Target, the damage-inducible protein DinB from Pseudomonadota (possibly one domain): MLLSQFQYKQWSDQRMLNAIQQIDQGKFAEQYAFICQQLNHMLIIEDLFRARLKQQKQPHPKTNSEIVPDFKQLALRLTHSDEDYLDYVQQIQCQQLEQFIDFTFTDQQKGSMQIQEILFHIINHGSYHRGSIARALDQAGVTHPADSYTMFLHVTQHQRREGLAG

Starting nanobody (VHH): QVQLQESGGGLVQPGGSLRLSCAASGFTFNLNIMSWVRQAPGEGREWVSFISSGGTFTYYADSVKGRFTIARDNVKNTLYLLMDSLKSDDTAVYYCAKFEQTGDYGFTEYWGQGTQVTVSS

The two are predicted to dock like this:
């Protein structure tokens, strides 16, 4: 279940990154800047929760940054983050998923979440921000890619439907 | 220990083509993002392209987009850069690099020895 969900996130993120590469940055500078800000925010959240899951030092002081990295750095980091979360989900044991992680939010409030709740948050948060990016892609004249879990299953698990036709 | 060996560079005329290879060992190649980086004389490093561990996502610098193709063979642990329509501005030492993120926004790259590409008329 979680493995398939993170495979979906990776699949969708890669399709989105390919679409962003098609933007005429000179003509659609505002849309491009918004997209990069959204990517940066997604990545900061992924970095924060990855550190919490791995009991590492907080990597960012806030959930956004004043300086947004260029698209190349954002694309590299998102590609890495998706691969790292996939590795994490492949190695985690079923009985660990209900374990609680205690942490401190960047605004100093205390948090406590199960590992599986954190992992769902990463999936859900990614989908939310990809929706905003899809709108900006459309405004920039680039058709946004389809981004639904049902489309992911449809194109990657064709074998599930082969018996239905016959 | 990470080992990266580039090959396939050489002298070529403008408009020509080259295929660079990078043999990788000392790490799990198919779990790592790989990239090509180049450095022209007297200039800083320029990231040319990177490819995801599974090969499903590629990124190209604007200066090479449409002319260069990055590829990988995860069975042979080899990274490739196919360079077409070469220009004099492409003259540089080309390095194969392994990406590794080091916590905050930082990352480290392990580099090969490089292979010289010279484009001149």
């Amino acid at each position: 279940m979680l493995l398939s969900q993170f495979q979906y996130k990776q699949w969708s993120d890669q399709r989105m990154l390919n679409a962003i590469q098609q933007i005429d940055q000179g003509k659609f500078a505002e849309q491009y800047a918004f997209i990069c800000q959204q990517l940066n925010h997604m990545l900061i959240i992924e970095d924060l929760f990855r550190a919490r899951l791995k009991q590492q030092k907080q990597p960012h002081p806030k959930t956004n940054s004043e300086i947004v990295p260029d698209f190349k750095q954002l694309a590299l980091r998102l590609t890495h983050s998706d691969e790292d979360y996939l590795d994490y989900v492949q190695q985690i044991q079923c009985q660990q998923l209900e374990q609680f992680i205690d942490f401190t939010f960047t605004d100093q409030q205390k948090g406590s979440m199960q590992i599986q709740e954190i992992l769902f948050h990463i999936i859900n948060h990614g989908s939310y921000h990809r929706g905003s990016i899809a709108r900006a892609l459309d405004q920039a004249g680039v058709t946004h890619p389809a981004d639904s879990y049902t489309m992911f299953l449809h194109v990657t698990q064709h074998q599930r439907r082969e018996g239905l036709a016959g | 220990q990470v080992q990266l060996q580039e090959s396939g560079g050489g002298l070529v005329q403008p408009g020509g083509s080259l295929r660079l290879s990078c043999a990788a060992s000392g790490f799990t190649f198919n779990l790592n993002i790989m990239s090509w980086v180049r450095q022209a004389p007297g200039e800083g490093r320029e990231w040319v392209s990177f490819i995801s561990s599974g090969g499903t996502f590629t990124y190209y610098a604007d200066s090479v987009k449409g002319r260069f193709t990055i590829a990988r063979d995860n069975v042979k642990n080899t990274l490739y850069l196919l360079m077409d329509s070469l220009k004099s501005d492409d003259t540089a030492v080309y390095y194969c690099a392994k990406f590794e993120q080091t916590g905050d926004y930082g990352f480290t790259e392990y580099w090969g020895q490089g292979t010289q590409v010279t484009v001149s008329s």

The site was largely helical. Target residues Phe71 to Glu83 formed its core, facing binder Ile33 (CDR1), Trp47 (framework), Phe50, Ser53 and Tyr59 (CDR2), and Phe99 and Gln101 (CDR3). Binder Thr56 and Phe57 in CDR2 reached a second helical stretch around target Gln14, while CDR3 residues Asp104 and Tyr105 met target Pro59 and His60. Numbering is sequential along each chain and follows no antibody scheme.

All structures were predicted, and the binding outcomes were computed from their interfaces rather than measured. Each mutant was compared with the baseline, the best nanobody up to that point.

## Ile33Tyr

The predicted effect of Ile33Tyr in CDR1 was negative. Isoleucine had rested against target Leu76, Thr79, His80 and Glu83, whereas the mutant could not be placed with confidence. The aromatic ring may have been too bulky for this spot on the helix.

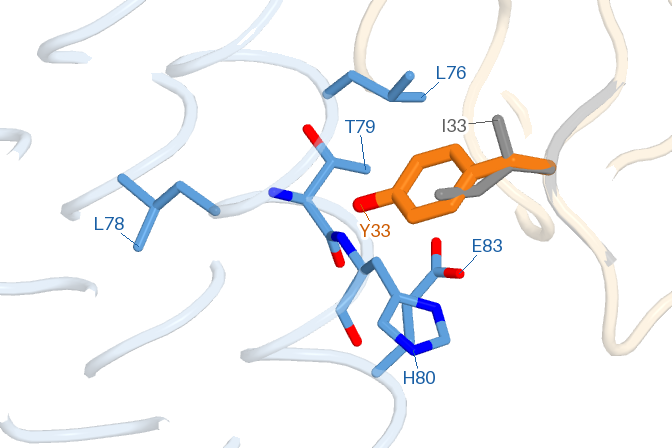
Ile33Tyr overlaid on the baseline pose, with the old side chain gray, the new one orange, and target residues including Leu76, Thr79 and His80 blue. Each close-up shows one of several predicted models, with close polar atoms joined by dashes; the text follows the consensus of the predictions, so the two can differ.

## Phe57Leu

Phe57Leu in CDR2 was computed to be unfavorable. The phenyl ring had spanned target Gln14, Leu17, Asn18 and Ala75, and no reliable complex emerged without it. Leucine is also hydrophobic, but probably lacked the broad, flat face needed to cover this patch.

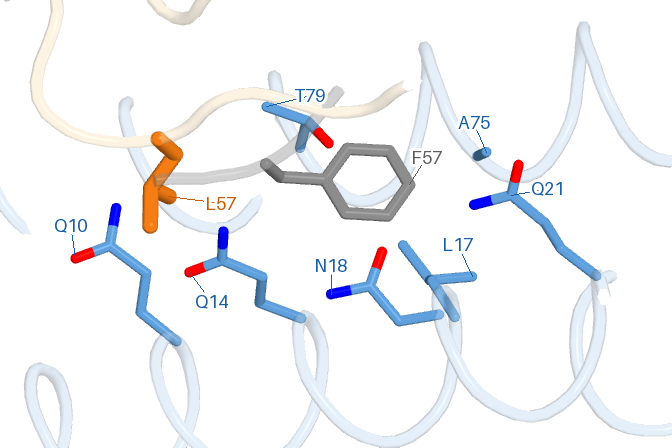
Phe57Leu beside target Gln14, Leu17, Asn18 and Ala75.

## Tyr105His

In CDR3, Tyr105His was expected to hurt binding. Tyrosine had lain against target His60, but the mutant's position was uncertain. A smaller, more polar ring may have offered too little reach or packing surface.

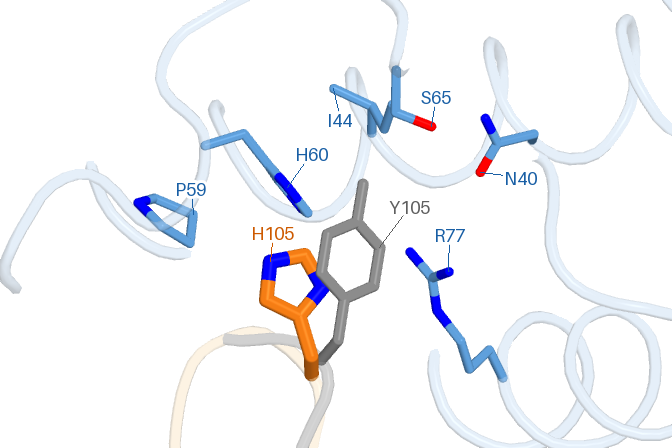
Tyr105His with target Pro59, His60 and nearby residues.

## Ser52Thr

The CDR2 replacement Ser52Thr had a negative predicted effect. Serine had only grazed target Gln14, Thr79 and Glu83, yet the mutant had no dependable binding pose. Those faint contacts did not explain the result, although the added methyl group might have crowded the loop.

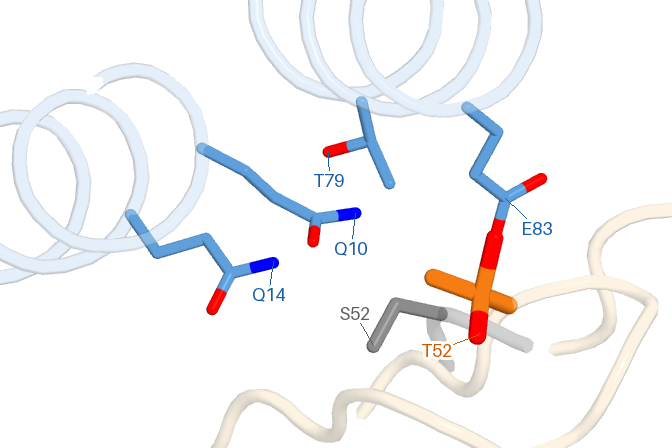
Ser52Thr near target Gln10, Gln14, Thr79 and Glu83.

## Phe99Lys

Phe99Lys in CDR3 was computed to be unfavorable. Phenylalanine had packed against target Leu76 and His80, and with lysine the arrangement of the complex became doubtful. A flexible, charged chain was probably a poor substitute for a ring beside the nonpolar leucine.

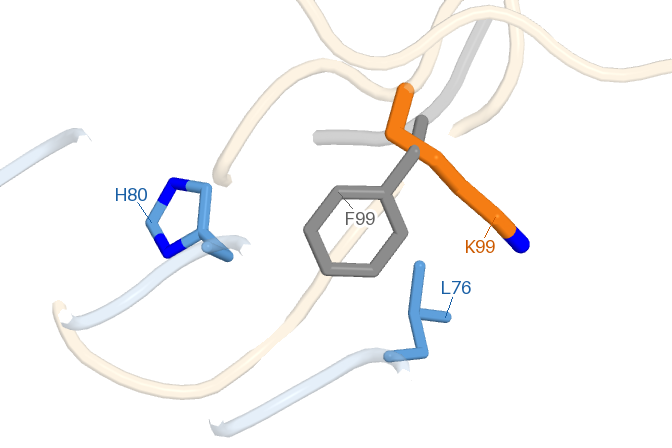
Phe99Lys facing target Leu76 and His80.

## Ile33Thr

Ile33Thr was expected to hurt. The isoleucine's contacts with target Leu76, Thr79, His80 and Glu83 gave way to an uncertain pose. Threonine keeps the branched shape but is smaller and polar. Together with the tyrosine mutant, this suggested that both size and hydrophobicity mattered.

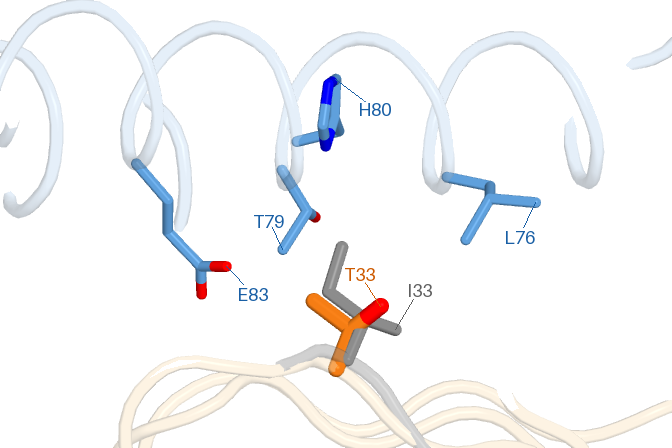
Ile33Thr superposed on the baseline pose, with target Leu76, Thr79, His80 and Glu83.

## Thr56Tyr

The predicted effect of Thr56Tyr in CDR2 was about neutral, and threonine was retained. Its hydrogen bond to target Gln14 was exchanged for glancing contact with Gln14 and Asn18, and binder Asp104 no longer packed against target Pro59. The hydrogen bond thus appeared dispensable, at least with a large ring in its place.

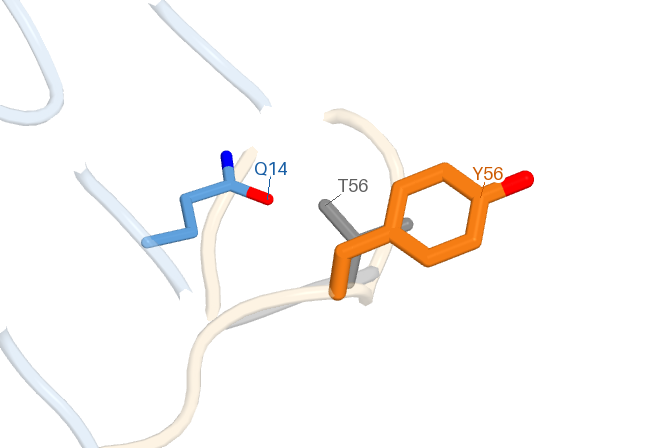
Thr56Tyr next to target Gln14.

## Tyr59Arg

For Tyr59Arg in CDR2, the computed outcome was unfavorable. Tyrosine had leaned on target Phe71 and Lys72, while the mutant yielded no trustworthy placement. A ring can pack against both a phenyl group and the hydrocarbon stem of lysine; arginine may have lost that fit while bringing like charges together.

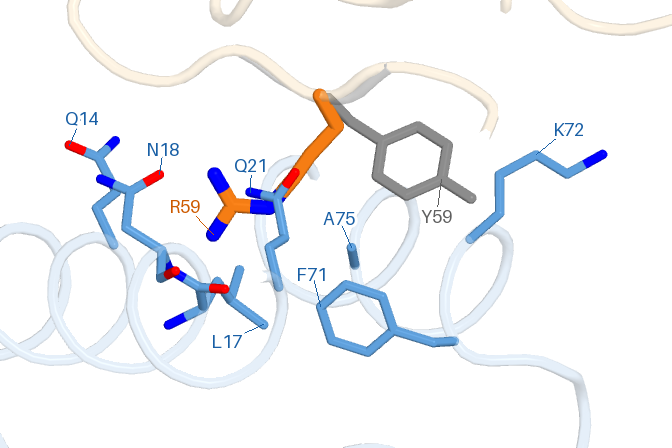
Tyr59Arg laid onto the baseline pose, near target Gln21, Phe71 and Lys72.

## Phe57Asn

Phe57Asn was expected to hurt binding. The ring that had covered target Gln14, Leu17, Asn18 and Ala75 was gone, and the complex could not be modelled reliably. As neither a small amide nor leucine could stand in for it, aromatic shape seemed important even on this partly polar surface.

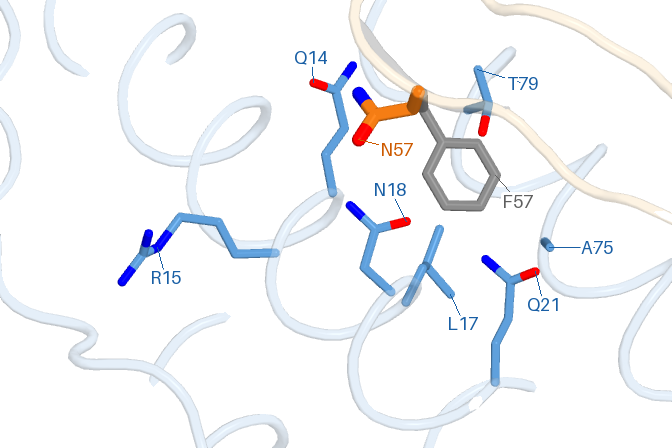
Phe57Asn overlaid on the baseline pose, with target Gln14, Leu17, Asn18 and Ala75.

## Phe99Trp

Phe99Trp had a positive predicted effect and entered the baseline. Phenylalanine had contacted target Leu76 and His80, whereas tryptophan packed against Leu76 alone, so new partners did not explain the gain. The larger indole may have covered the leucine better, a reading consistent with the earlier loss for lysine.

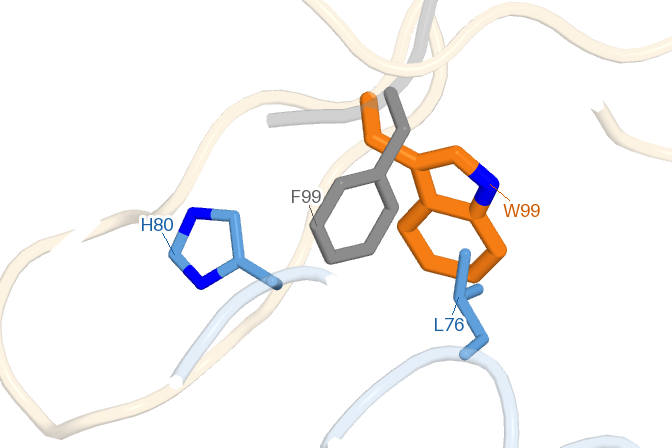
Phe99Trp alongside target Leu76 and His80.

## Ser53His

Against the baseline now carrying Trp99, Ser53His in CDR2 was computed to be strongly unfavorable. Serine had hydrogen-bonded to target Glu83 through its backbone and side chain, and the mutant had no convincing pose. A small hydroxyl side chain lets a carboxylate approach the backbone closely, an arrangement that the imidazole probably obstructed.

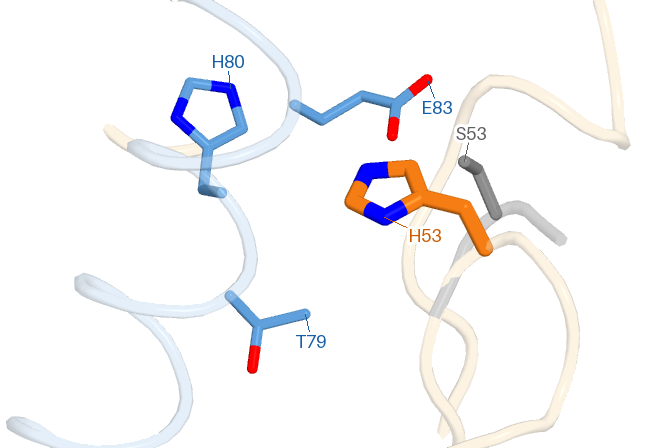
Ser53His near target Thr79, His80 and Glu83.

## Thr56Ala

The predicted effect of Thr56Ala was negative. Alanine merely brushed target Gln14, to which threonine had hydrogen-bonded, although binder Tyr105 gained a hydrogen bond to target His60. Tyrosine at position 56 had given up the same bond at no clear cost, so alanine may have lacked the bulk to compensate.

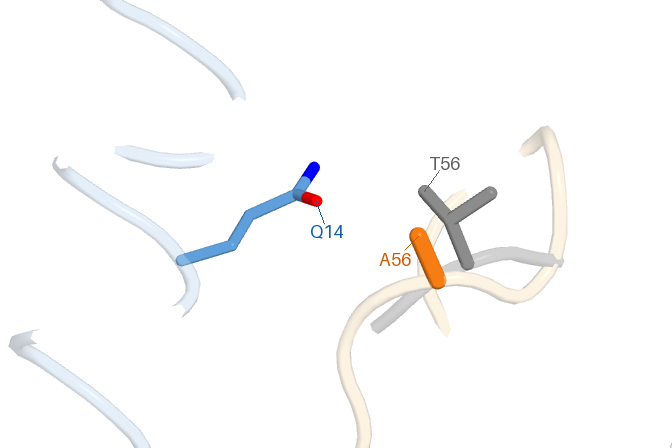
Thr56Ala beside target Gln14.

## Ile33Glu

Ile33Glu was expected to hurt severely. Isoleucine had fitted against target Leu76, Thr79, His80 and Glu83, but glutamate left the binding mode unresolved. Burying a negative charge near Glu83 would be costly, which could explain a larger penalty than tyrosine or threonine incurred.

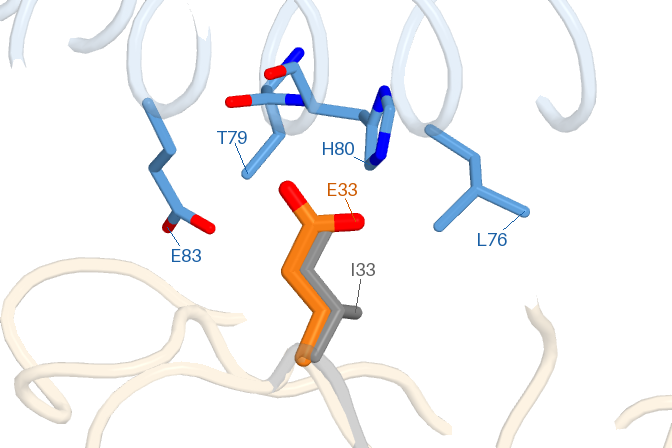
Ile33Glu superposed on the baseline pose, among target Leu76, Thr79, His80 and Glu83.

## Asp104Glu

In CDR3, Asp104Glu was computed to be unfavorable. Aspartate had only skimmed target Lys57 in this baseline. The longer glutamate packed against target Pro59, while binder Trp47 lost its packing with target Leu76. That loss might have outweighed the local gain, but the contacts did not settle the cause.

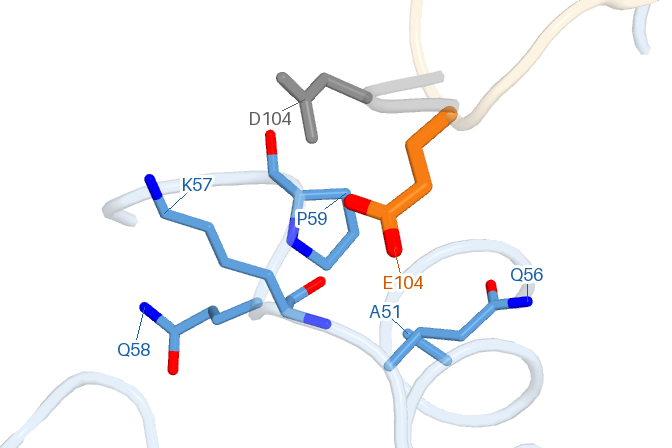
Asp104Glu with target Ala51 and Gln56 through Pro59.

## Phe107Gln

Phe107Gln in CDR3 was expected to help, and it was carried forward. Phenylalanine had made no persistent target contact, and glutamine lightly touched target Gln73 and Leu76. Packing was lost between binder Ile33 and target Leu76, and between binder Tyr105 and target Pro59. These changes offered no clear explanation, though a polar side chain may have suited the interface edge.

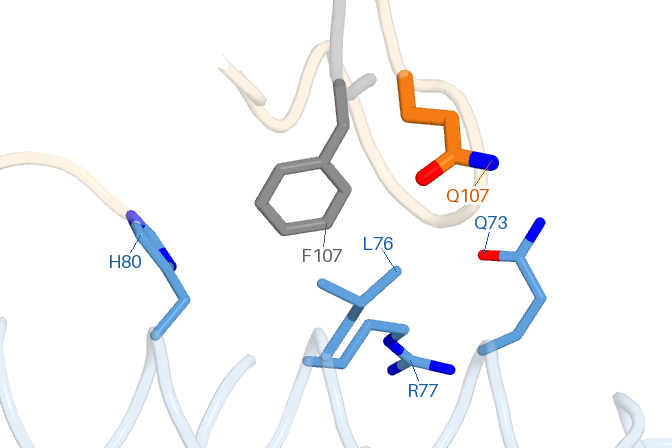
Phe107Gln near target Gln73, Leu76, Arg77 and His80.

## Asp104Trp

Asp104Trp left predicted binding essentially unchanged and was not adopted. Aspartate had rested on target Pro59 in the updated baseline; tryptophan reached target Asp47, Arg50 and Ala51 as well. Binder Tyr105 also gained a hydrogen bond to the Pro59 backbone. As with glutamate, more contact at this position brought no computed advantage.

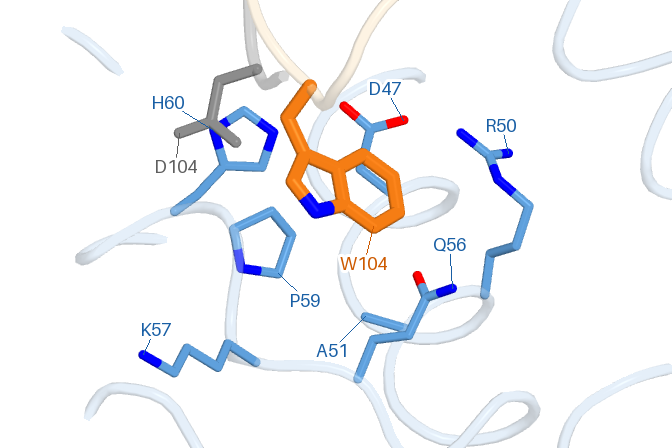
Asp104Trp among target Asp47, Arg50, Ala51 and Pro59.

## Gly103Pro

Gly103Pro in CDR3 was computed to be strongly favorable and was kept. Neither residue held a lasting contact with the target, but their neighbors changed partners. Binder Gln101 gained a hydrogen bond to target Arg50, and binder Tyr105 left target His60 to pack against Asp47 and hydrogen-bond to the Ala51 backbone. Proline restricts the backbone where glycine is permissive, so it may have held the loop in a shape suited to these interactions.

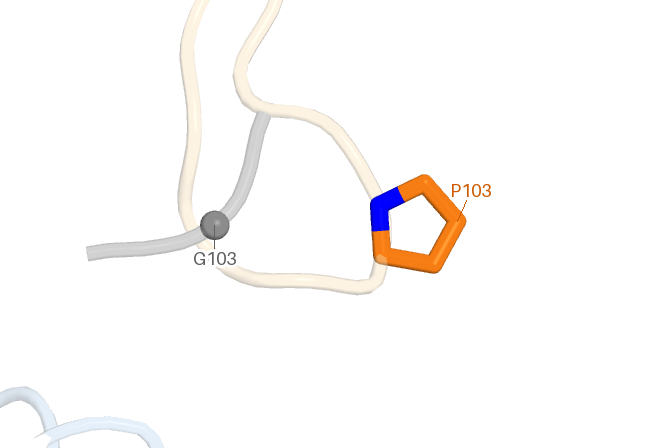
Gly103Pro with the old binder laid onto the new pose and no target residue close enough to draw.

## Final design

The best design combined Phe99Trp, Gly103Pro and Phe107Gln. Its predicted binding was far better than that of the start, and its interface was modelled with confidence.

Final nanobody: QVQLQESGGGLVQPGGSLRLSCAASGFTFNLNIMSWVRQAPGEGREWVSFISSGGTFTYYADSVKGRFTIARDNVKNTLYLLMDSLKSDDTAVYYCAKWEQTPDYGQTEYWGQGTQVTVSS

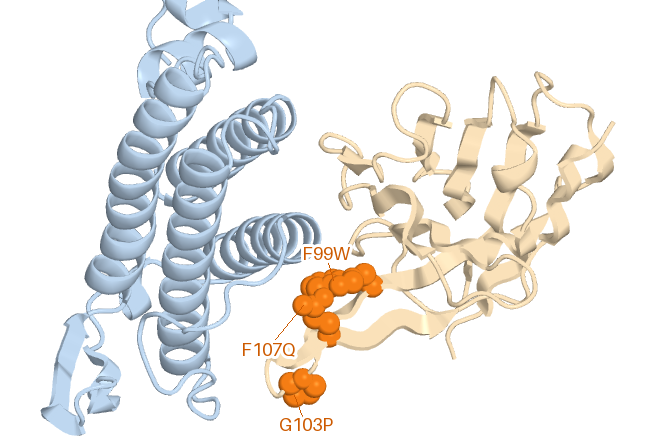
The whole final complex, with the target pale blue, the binder pale orange, and side chains that differ from the start as orange spheres.

The predictions favored hydrophobic and aromatic packing across the target's helices. This meant a medium-sized aliphatic side chain, isoleucine, at binder position 33 against target Thr79 and His80. Rings were preferred at binder position 57 against target Gln14, Leu17 and Asn18, at 59 against Gln21, Phe71 and Lys72, and at 99, where tryptophan covered Leu76 and His80 in the final model. Binder Trp47 and Phe50 extended this surface but were not varied.

Among polar contacts, the predictions favored a small hydrogen-bond donor, serine, at binder position 53 for target Glu83, while position 56 accepted threonine or tyrosine near target Gln14. In CDR3 they favored Pro103 and Gln107, with Gln101 hydrogen-bonded to target Arg50 and His80, and Tyr105 to target Ala51 and Gln56.

The replacements most clearly to avoid, as computed, were an acid at binder position 33 and histidine at 53. The predictions also disfavored tyrosine or threonine at 33, nonaromatic residues at 57, positive charge at 59 or 99, alanine at 56, histidine at 105, and even the modest enlargements Ser52Thr and Asp104Glu.